# Designing a minibinder for a DUF4369 protein

Our target is the DUF4369 domain-containing protein from Pedobacter yulinensis.

Target sequence: MTVKTIRCYVLLSVIISIGLGCKKAVQVQPPVKGDLKINLLGNMVPQTFDIENGMFAVIQFKGSHLKYRFDLNRIDANYYVGLLAAAQKTSTTIKVYVTKQTEIVSMEK

Starting binder: QKYFSPEFLEMYEAAKADLKSVKDPEAKRFMSSTLKDAAKAIKTGSRLPSRINIMYFYYAQNDNDLEKAYEAFKAREKAAKQQ

In silico complex, binder last:
Amino acid sequence: MTVKTIRCYVLLSVIISIGLGCKKAVQVQPPVKGDLKINLLGNMVPQTFDIENGMFAVIQFKGSHLKYRFDLNRIDANYYVGLLAAAQKTSTTIKVYVTKQTEIVSMEK
Amino acid sequence: QKYFSPEFLEMYEAAKADLKSVKDPEAKRFMSSTLKDAAKAIKTGSRLPSRINIMYFYYAQNDNDLEKAYEAFKAREKAAKQQ
Repeated sequence: MTVKTIRCYVLLSVIISIGLGCKKAVQVQPPVKGDLKINLLGNMVPQTFDIENGMFAVIQFKGSHLKYRFDLNRIDANYYVGLLAAAQKTSTTIKVYVTKQTEIVSMEK
Repeated sequence: QKYFSPEFLEMYEAAKADLKSVKDPEAKRFMSSTLKDAAKAIKTGSRLPSRINIMYFYYAQNDNDLEKAYEAFKAREKAAKQQ
């Protein structure tokens, strides 16, 4: 499989790396400084799902009243949709990583 | 596949198998088209449109019942158009 990584095919780590690199004079108002810390939320069981604005899955995890958001427009969204659906169906845990307290960045079994 | 987890692929295969049991002709036509698009994306390593990801969420939420998933998707689409 020939994979060419083009800047326009931005996902995850590449975007984060670019956002952290303010070594040159950045003329564009960037979304930000590099204070998007990724925190381990924990091993969570997905309980309910909803859809917000056609763009985000809104997940409630067992034992929490907070709503967490997952971007469905990501190129890798299908990977995580599968993990979420399977974990909910079997009532099993997935390890969830967040930024800004409630925005899901990644998950793993 | 780096863009498709084994769990997603398992759900896709389950949905493909369940398609034969769908009675509502509109639902069957829609889900057949959706699964065809998913099959192409899986074979080529391409991104699925978010709309199709949403459909698979509904499939999982509705006891792996394609007709219920279609109704949930339709209701979602109707609500989105009214914004």

Every structure and outcome we discuss is a computational prediction, not a measurement.

## 1. F57I

We begin in the binder's third helix, where Phe57 rests against the target's Phe49, Ala57, Leu72, Val81 and Leu84. The F57I variant should bind about as well as the starting design, which remains the running best. Isoleucine keeps Phe49 and Leu72 and reaches Ile51, so this greasy patch apparently doesn't require an aromatic ring.

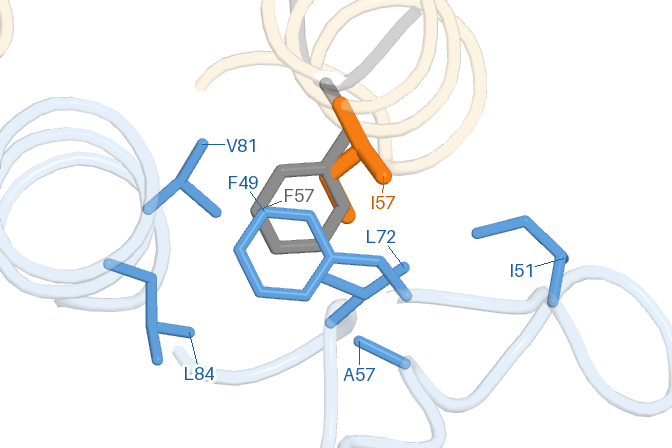
F57I near the target's Phe49, Ile51 and Leu72, with the old side chain gray, the new one orange and target residues blue. These views use one predicted model apiece and draw its polar contacts as dashes; only those that persist from model to model count as bonds in the text.

## 2. F57H

Now take the same phenylalanine, on the same patch, and make it histidine. The predicted outcome is a large loss of binding. The binder has no reliable placement, so we can't read its contacts, but a polar ring probably suits these nonpolar neighbors poorly.

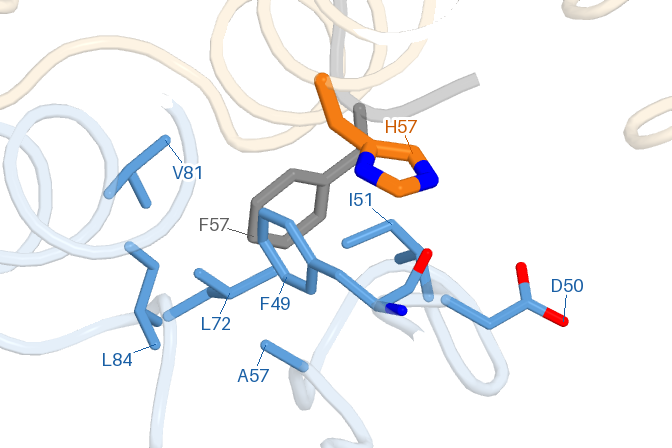
F57H with the target's Phe49, Leu72, Val81 and Leu84.

## 3. N53A

One turn back, the binder's Asn53 lies against the target's Asn78 and Val81. If I had to sum up the prediction for N53A in a word, it'd be neutral, so we keep asparagine. Alanine only grazes the target's Leu72, suggesting that asparagine contributes little overall.

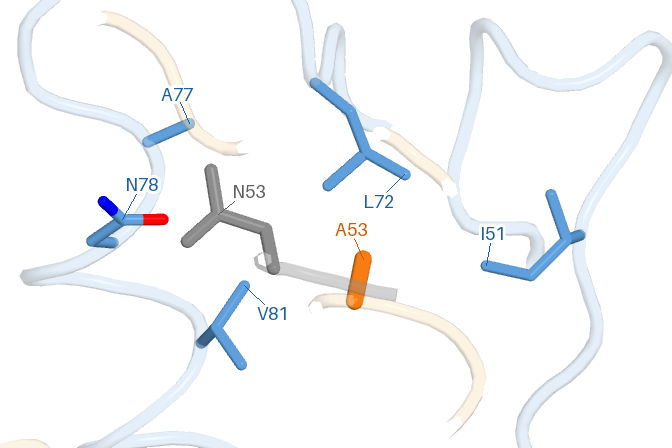
N53A beside the target's Leu72, Asn78 and Val81.

## 4. Y3M

In the binder's opening loop, Tyr3 touches the target's Ile75 and Asp76 and makes a backbone-to-backbone hydrogen bond with Tyr79. In the calculations, Y3M appears to boost binding, and it becomes the running best. Methionine keeps the bond and Ile75 but leaves Asp76, while the binder's Lys2 now meets Tyr79. Perhaps a flexible side chain lets the loop settle more comfortably.

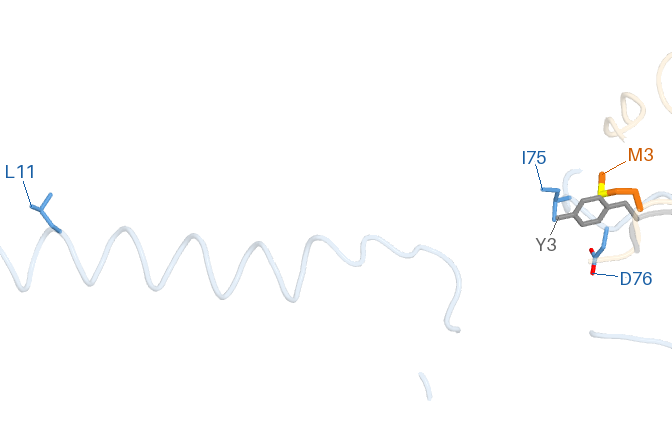
Y3M near the target's Ile75 and Asp76.

## 5. M3E and F57Q

Here the binder's Met3, beside the target's Ile75, becomes glutamate, and Phe57, on the nonpolar patch, becomes glutamine. Relative to the running best, the pair is predicted to make a far poorer binder. No convincing complex emerges. We can't separate the mutations, although glutamine may share histidine's problem of putting polar atoms against a greasy surface.

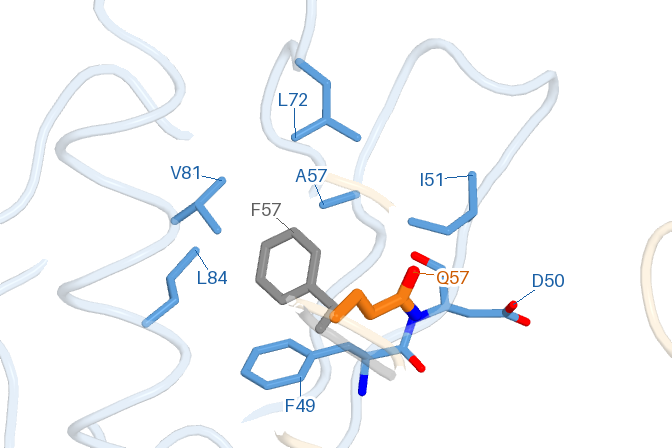
F57Q laid onto the earlier design's pose, near the target's Phe49, Val81 and Leu84.

## 6. K2P and F57L

Next we mutate the binder's Lys2, which touches the target's Tyr79, together with Phe57, which covers Phe49, Ala57, Val81 and Leu84. In the modelled complex, this variant binds more favorably than the running best, and both mutations carry forward.

Proline stays against Tyr79, and the binder's Gln1 gains contact with Tyr79 and a hydrogen bond to Tyr80. Leucine meets the target's Phe49, Leu72 and Val81. Proline may steady the loop while leucine keeps the patch covered, but neither can claim the credit alone.

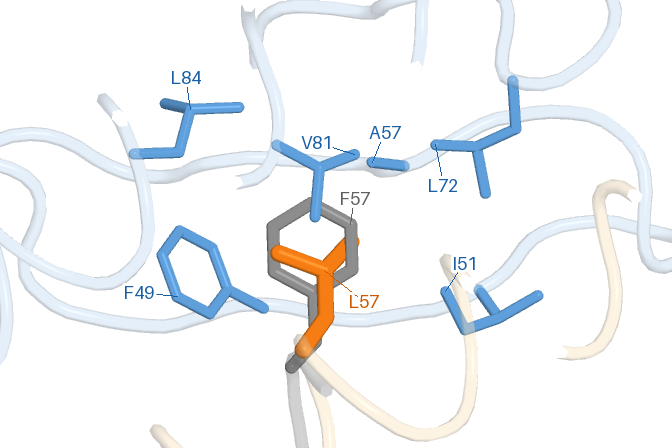
F57L among the target's Phe49, Leu72 and Val81.

## 7. F8W and A60L

The binder's Phe8, in its first helix, touches the target's Asn78, Val81 and Gly82, while Ala60, in its third, faces Ala85. With both enlarged, the variant should bind less tightly than the running best.

Tryptophan keeps the same partners, and leucine adds the target's Phe49 and Gln88. Elsewhere, the binder's Glu7 loses Leu83 and its Asn64 loses Lys89, though its Arg76 gains a salt bridge to Asp50. Added bulk at either site may be shifting the fit.

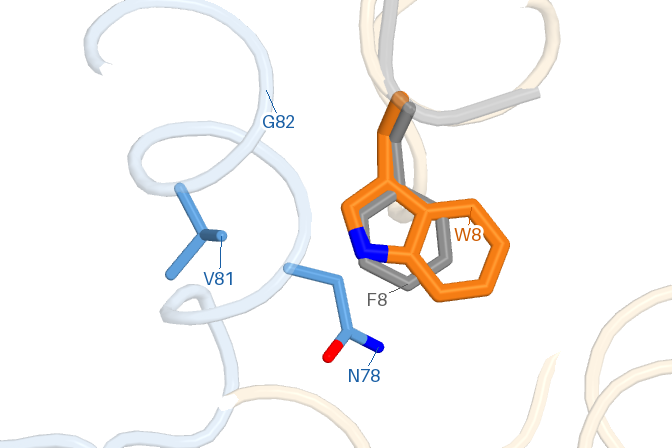
F8W by the target's Asn78, Val81 and Gly82, with the old binder laid onto the new pose.

## 8. F4N

Back in the opening loop, the binder's Phe4 leans on the target's Asn78. The computed outcome of F4N is no real change in binding, so phenylalanine stays. Asparagine hydrogen-bonds to Asn78, while the binder's Phe8 loses Val81 and its Asn64 loses Lys89. The new bond may roughly offset the lost packing.

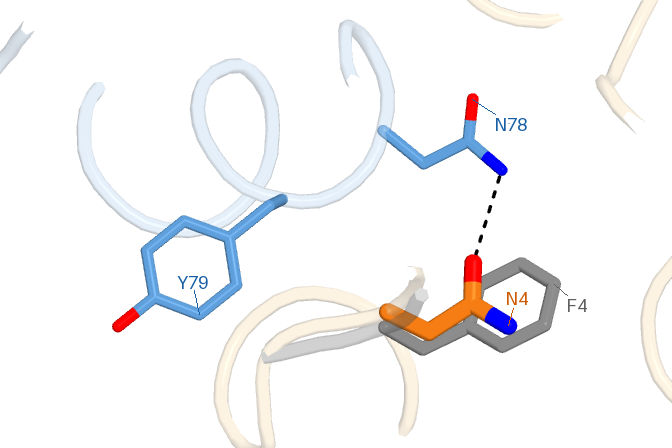
F4N beside the target's Asn78 and Tyr79.

## 9. E7M

The binder's Glu7, in the first helix, lies along the target's Gly82, Leu83 and Ala86 and forms a salt bridge with Lys109. My one-word summary of the prediction for E7M would be worse. Methionine touches all the same residues but cannot pair with lysine's positive charge, which suggests that the salt bridge matters.

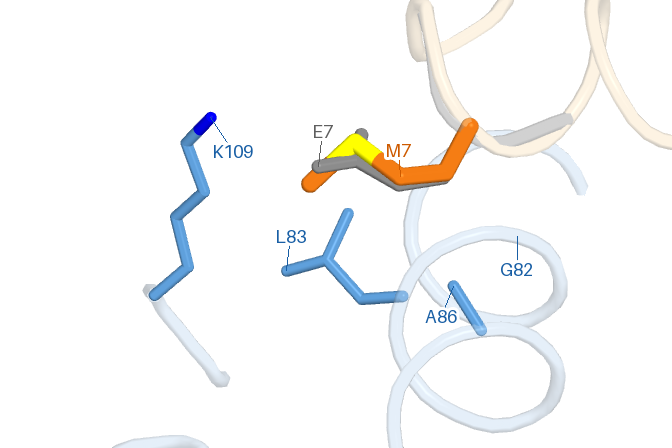
E7M with the target's Gly82, Leu83, Ala86 and Lys109.

## 10. A60L

What about mutating the binder's Ala60, opposite the target's Ala85, on its own? In the model, A60L appears to compromise binding, even without Trp8. Leucine again reaches the target's Phe49 and Gln88, the salt bridge to Asp50 returns, and the contact with Lys89 goes. Extra contacts don't guarantee a better fit, and these helices may sit best with something small between them.

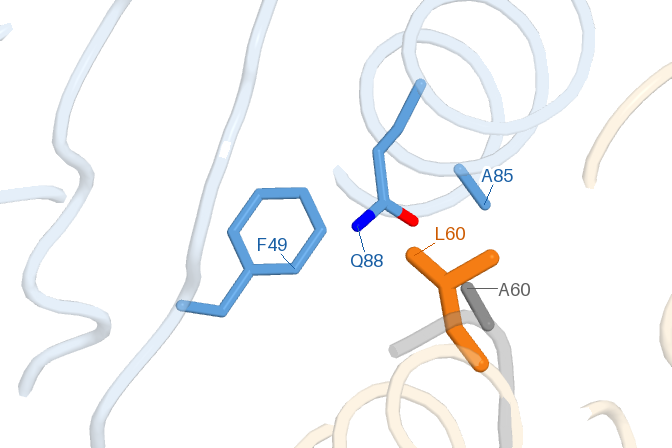
A60L near the target's Phe49, Ala85 and Gln88.

## 11. S5G

Just before the first helix, the binder's Ser5 touches the target's Tyr79 and hydrogen-bonds to its backbone. Relative to the running best, S5G is predicted to make an equivalent binder, and we retain serine. Glycine hardly reaches Tyr79, while the binder's Gln61 gains the target's Thr48 and its Asn64 loses Lys89. The serine's bond seems dispensable.

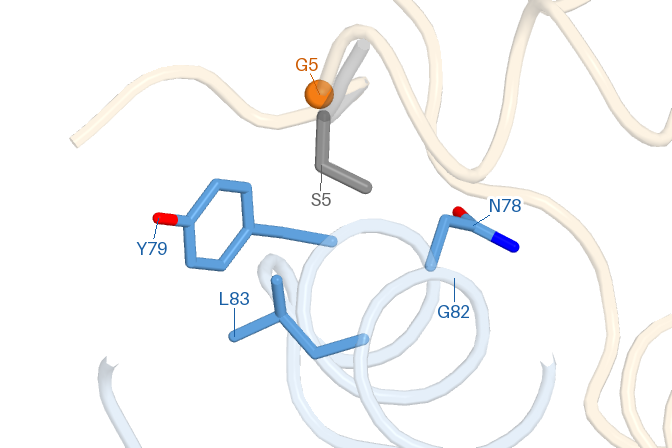
S5G near the target's Asn78 and Tyr79.

## 12. L48S

In the loop before the binder's third helix, Leu48 rests on the target's Asn78 and hydrogen-bonds to it through the backbone. In the computed complex, L48S binds more favorably and becomes the running best.

Serine keeps the backbone bond and adds one from its side chain, a plausible benefit beside a polar amide. Other things move too: the binder's Arg76 pairs with the target's Asp50, and its Phe8 slips off Val81 and Gly82.

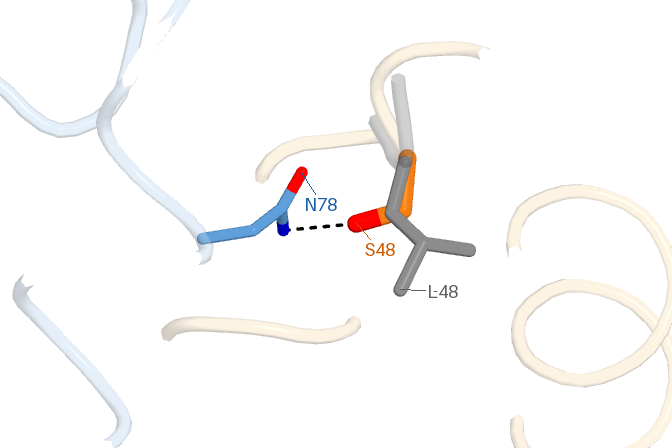
L48S beside the target's Asn78.

## 13. F8Q and A60T

We return to the binder's Phe8, now touching only the target's Asn78, and Ala60, still facing Ala85. The F8Q and A60T variant should bind far less tightly than the running best. Both new residues keep those partners, so the contacts don't explain the drop. Losing the ring or crowding Ala85 could contribute, but this pair can't tell us which.

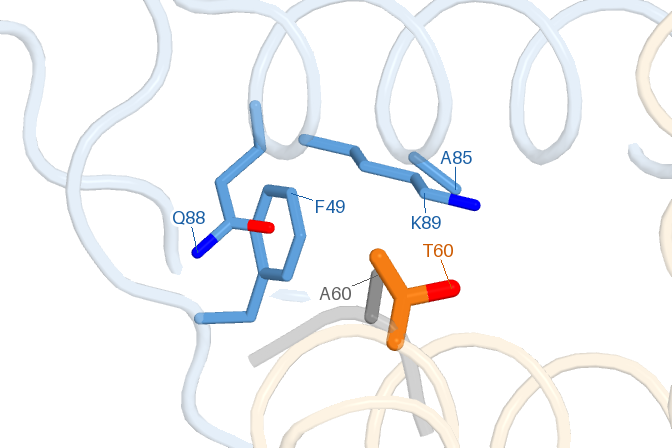
A60T near the target's Phe49, Ala85 and Gln88.

## 14. N53L

At this point the binder's Asn53 hydrogen-bonds to the target's Asn78 and touches Val81. The predicted outcome of N53L is a gain in binding, and we carry it forward.

Leucine nestles against the target's Leu72, Ala77 and Val81. The binder's Ser46 gains a backbone hydrogen bond to Asn78, while its Ser50 loses contact with Leu72. Leucine likely fills a nonpolar space that alanine is too small, and asparagine too polar, to exploit.

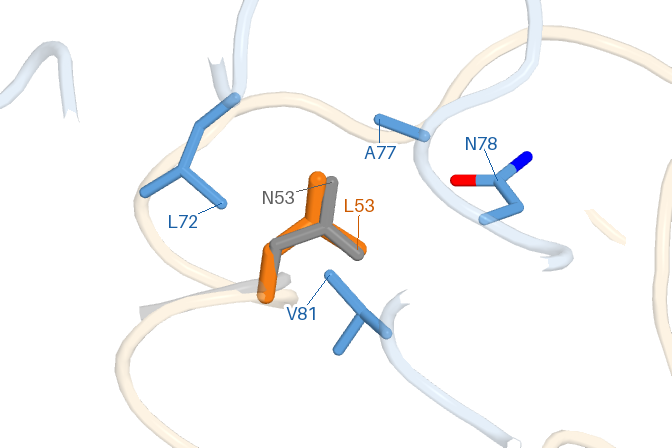
N53L among the target's Leu72, Ala77 and Val81.

## 15. L53E

Now that leucine, against the target's Leu72, Ala77 and Val81, becomes glutamate. Summed up briefly, the prediction is much worse. Glutamate touches Ala77, Asn78 and Val81 but leaves Leu72. The binder's Ser46 loses its bond to Asn78, although its Arg47 gains bonds to the backbone of Leu72 and Arg74. Burying a charge here probably costs more than those bonds repay.

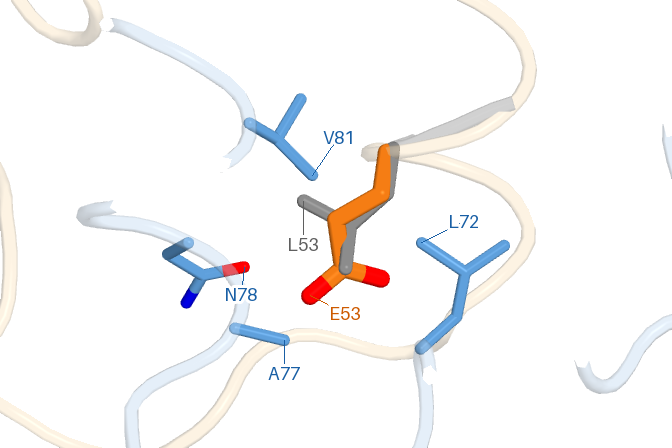
L53E with the target's Leu72, Ala77, Asn78 and Val81.

## 16. R47K and S48L

In the binder's loop, Arg47 touches the target's Asn73 and Ile75, and Ser48 hydrogen-bonds to Asn78. In the calculations, R47K with S48L appears to boost binding, giving us a new running best.

Lysine hydrogen-bonds to the backbone of the target's Leu72 and lies along Asn73, Arg74, Ile75 and Ala77. Leucine keeps the backbone bond to Asn78. The binder's Ser50 also bonds to Leu72's backbone, and its Phe8 trades Asn78 for Val81 and Gly82. Since serine beat leucine earlier, it's tempting to credit lysine, but we never see that mutation alone.

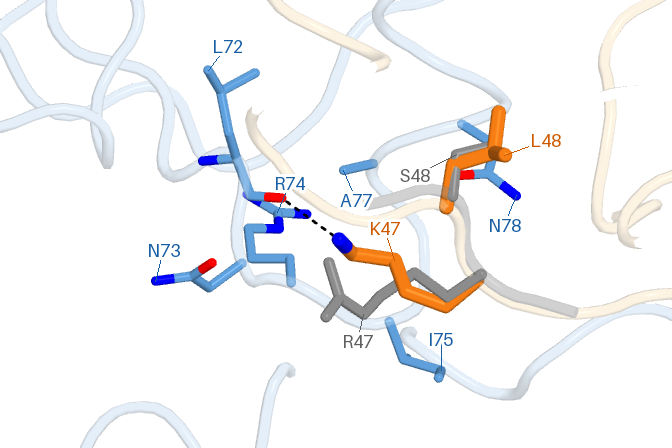
R47K and S48L along the target's Leu72, Asn73, Arg74, Ile75, Ala77 and Asn78.

## What this target wants

The best design overall carries K2P, Y3M, R47K, N53L and F57L, with position 48 back at leucine. Its interface is confidently modelled, and it is predicted to bind far better than the start.

Final binder: QPMFSPEFLEMYEAAKADLKSVKDPEAKRFMSSTLKDAAKAIKTGSKLPSRILIMYLYYAQNDNDLEKAYEAFKAREKAAKQQ

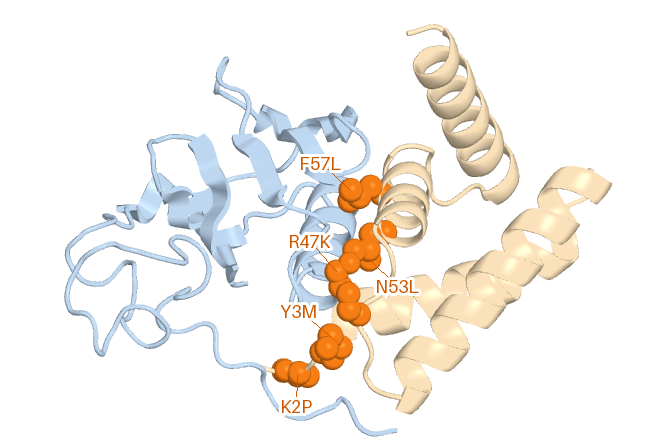
The final complex, with the target pale blue, the binder pale orange and side chains that differ from the start as orange spheres.

So what do the predictions favor? At the center, they favor nonpolar side chains at binder positions 53 and 57, covering the target's Phe49, Leu72, Ala77 and Val81. Leucine serves at both. Along the target's helix, they favor glutamate at binder position 7, paired with Lys109, and a small alanine at 60, facing Ala85. Phenylalanine is the safest choice at 8, though its replacements are only tested in pairs.

In the binder's loops, they favor methionine at 3, whose backbone bonds to the target's Tyr79, and backbone bonds to Asn78 around 48, where serine or leucine can serve. Pro2 and Lys47 each belong to a favorable pair, and positions 4 and 5 tolerate the changes tried.

Above all, the predictions warn against a charge at binder position 53, polar side chains at 57, added bulk at 60 and giving up the salt bridge at 7.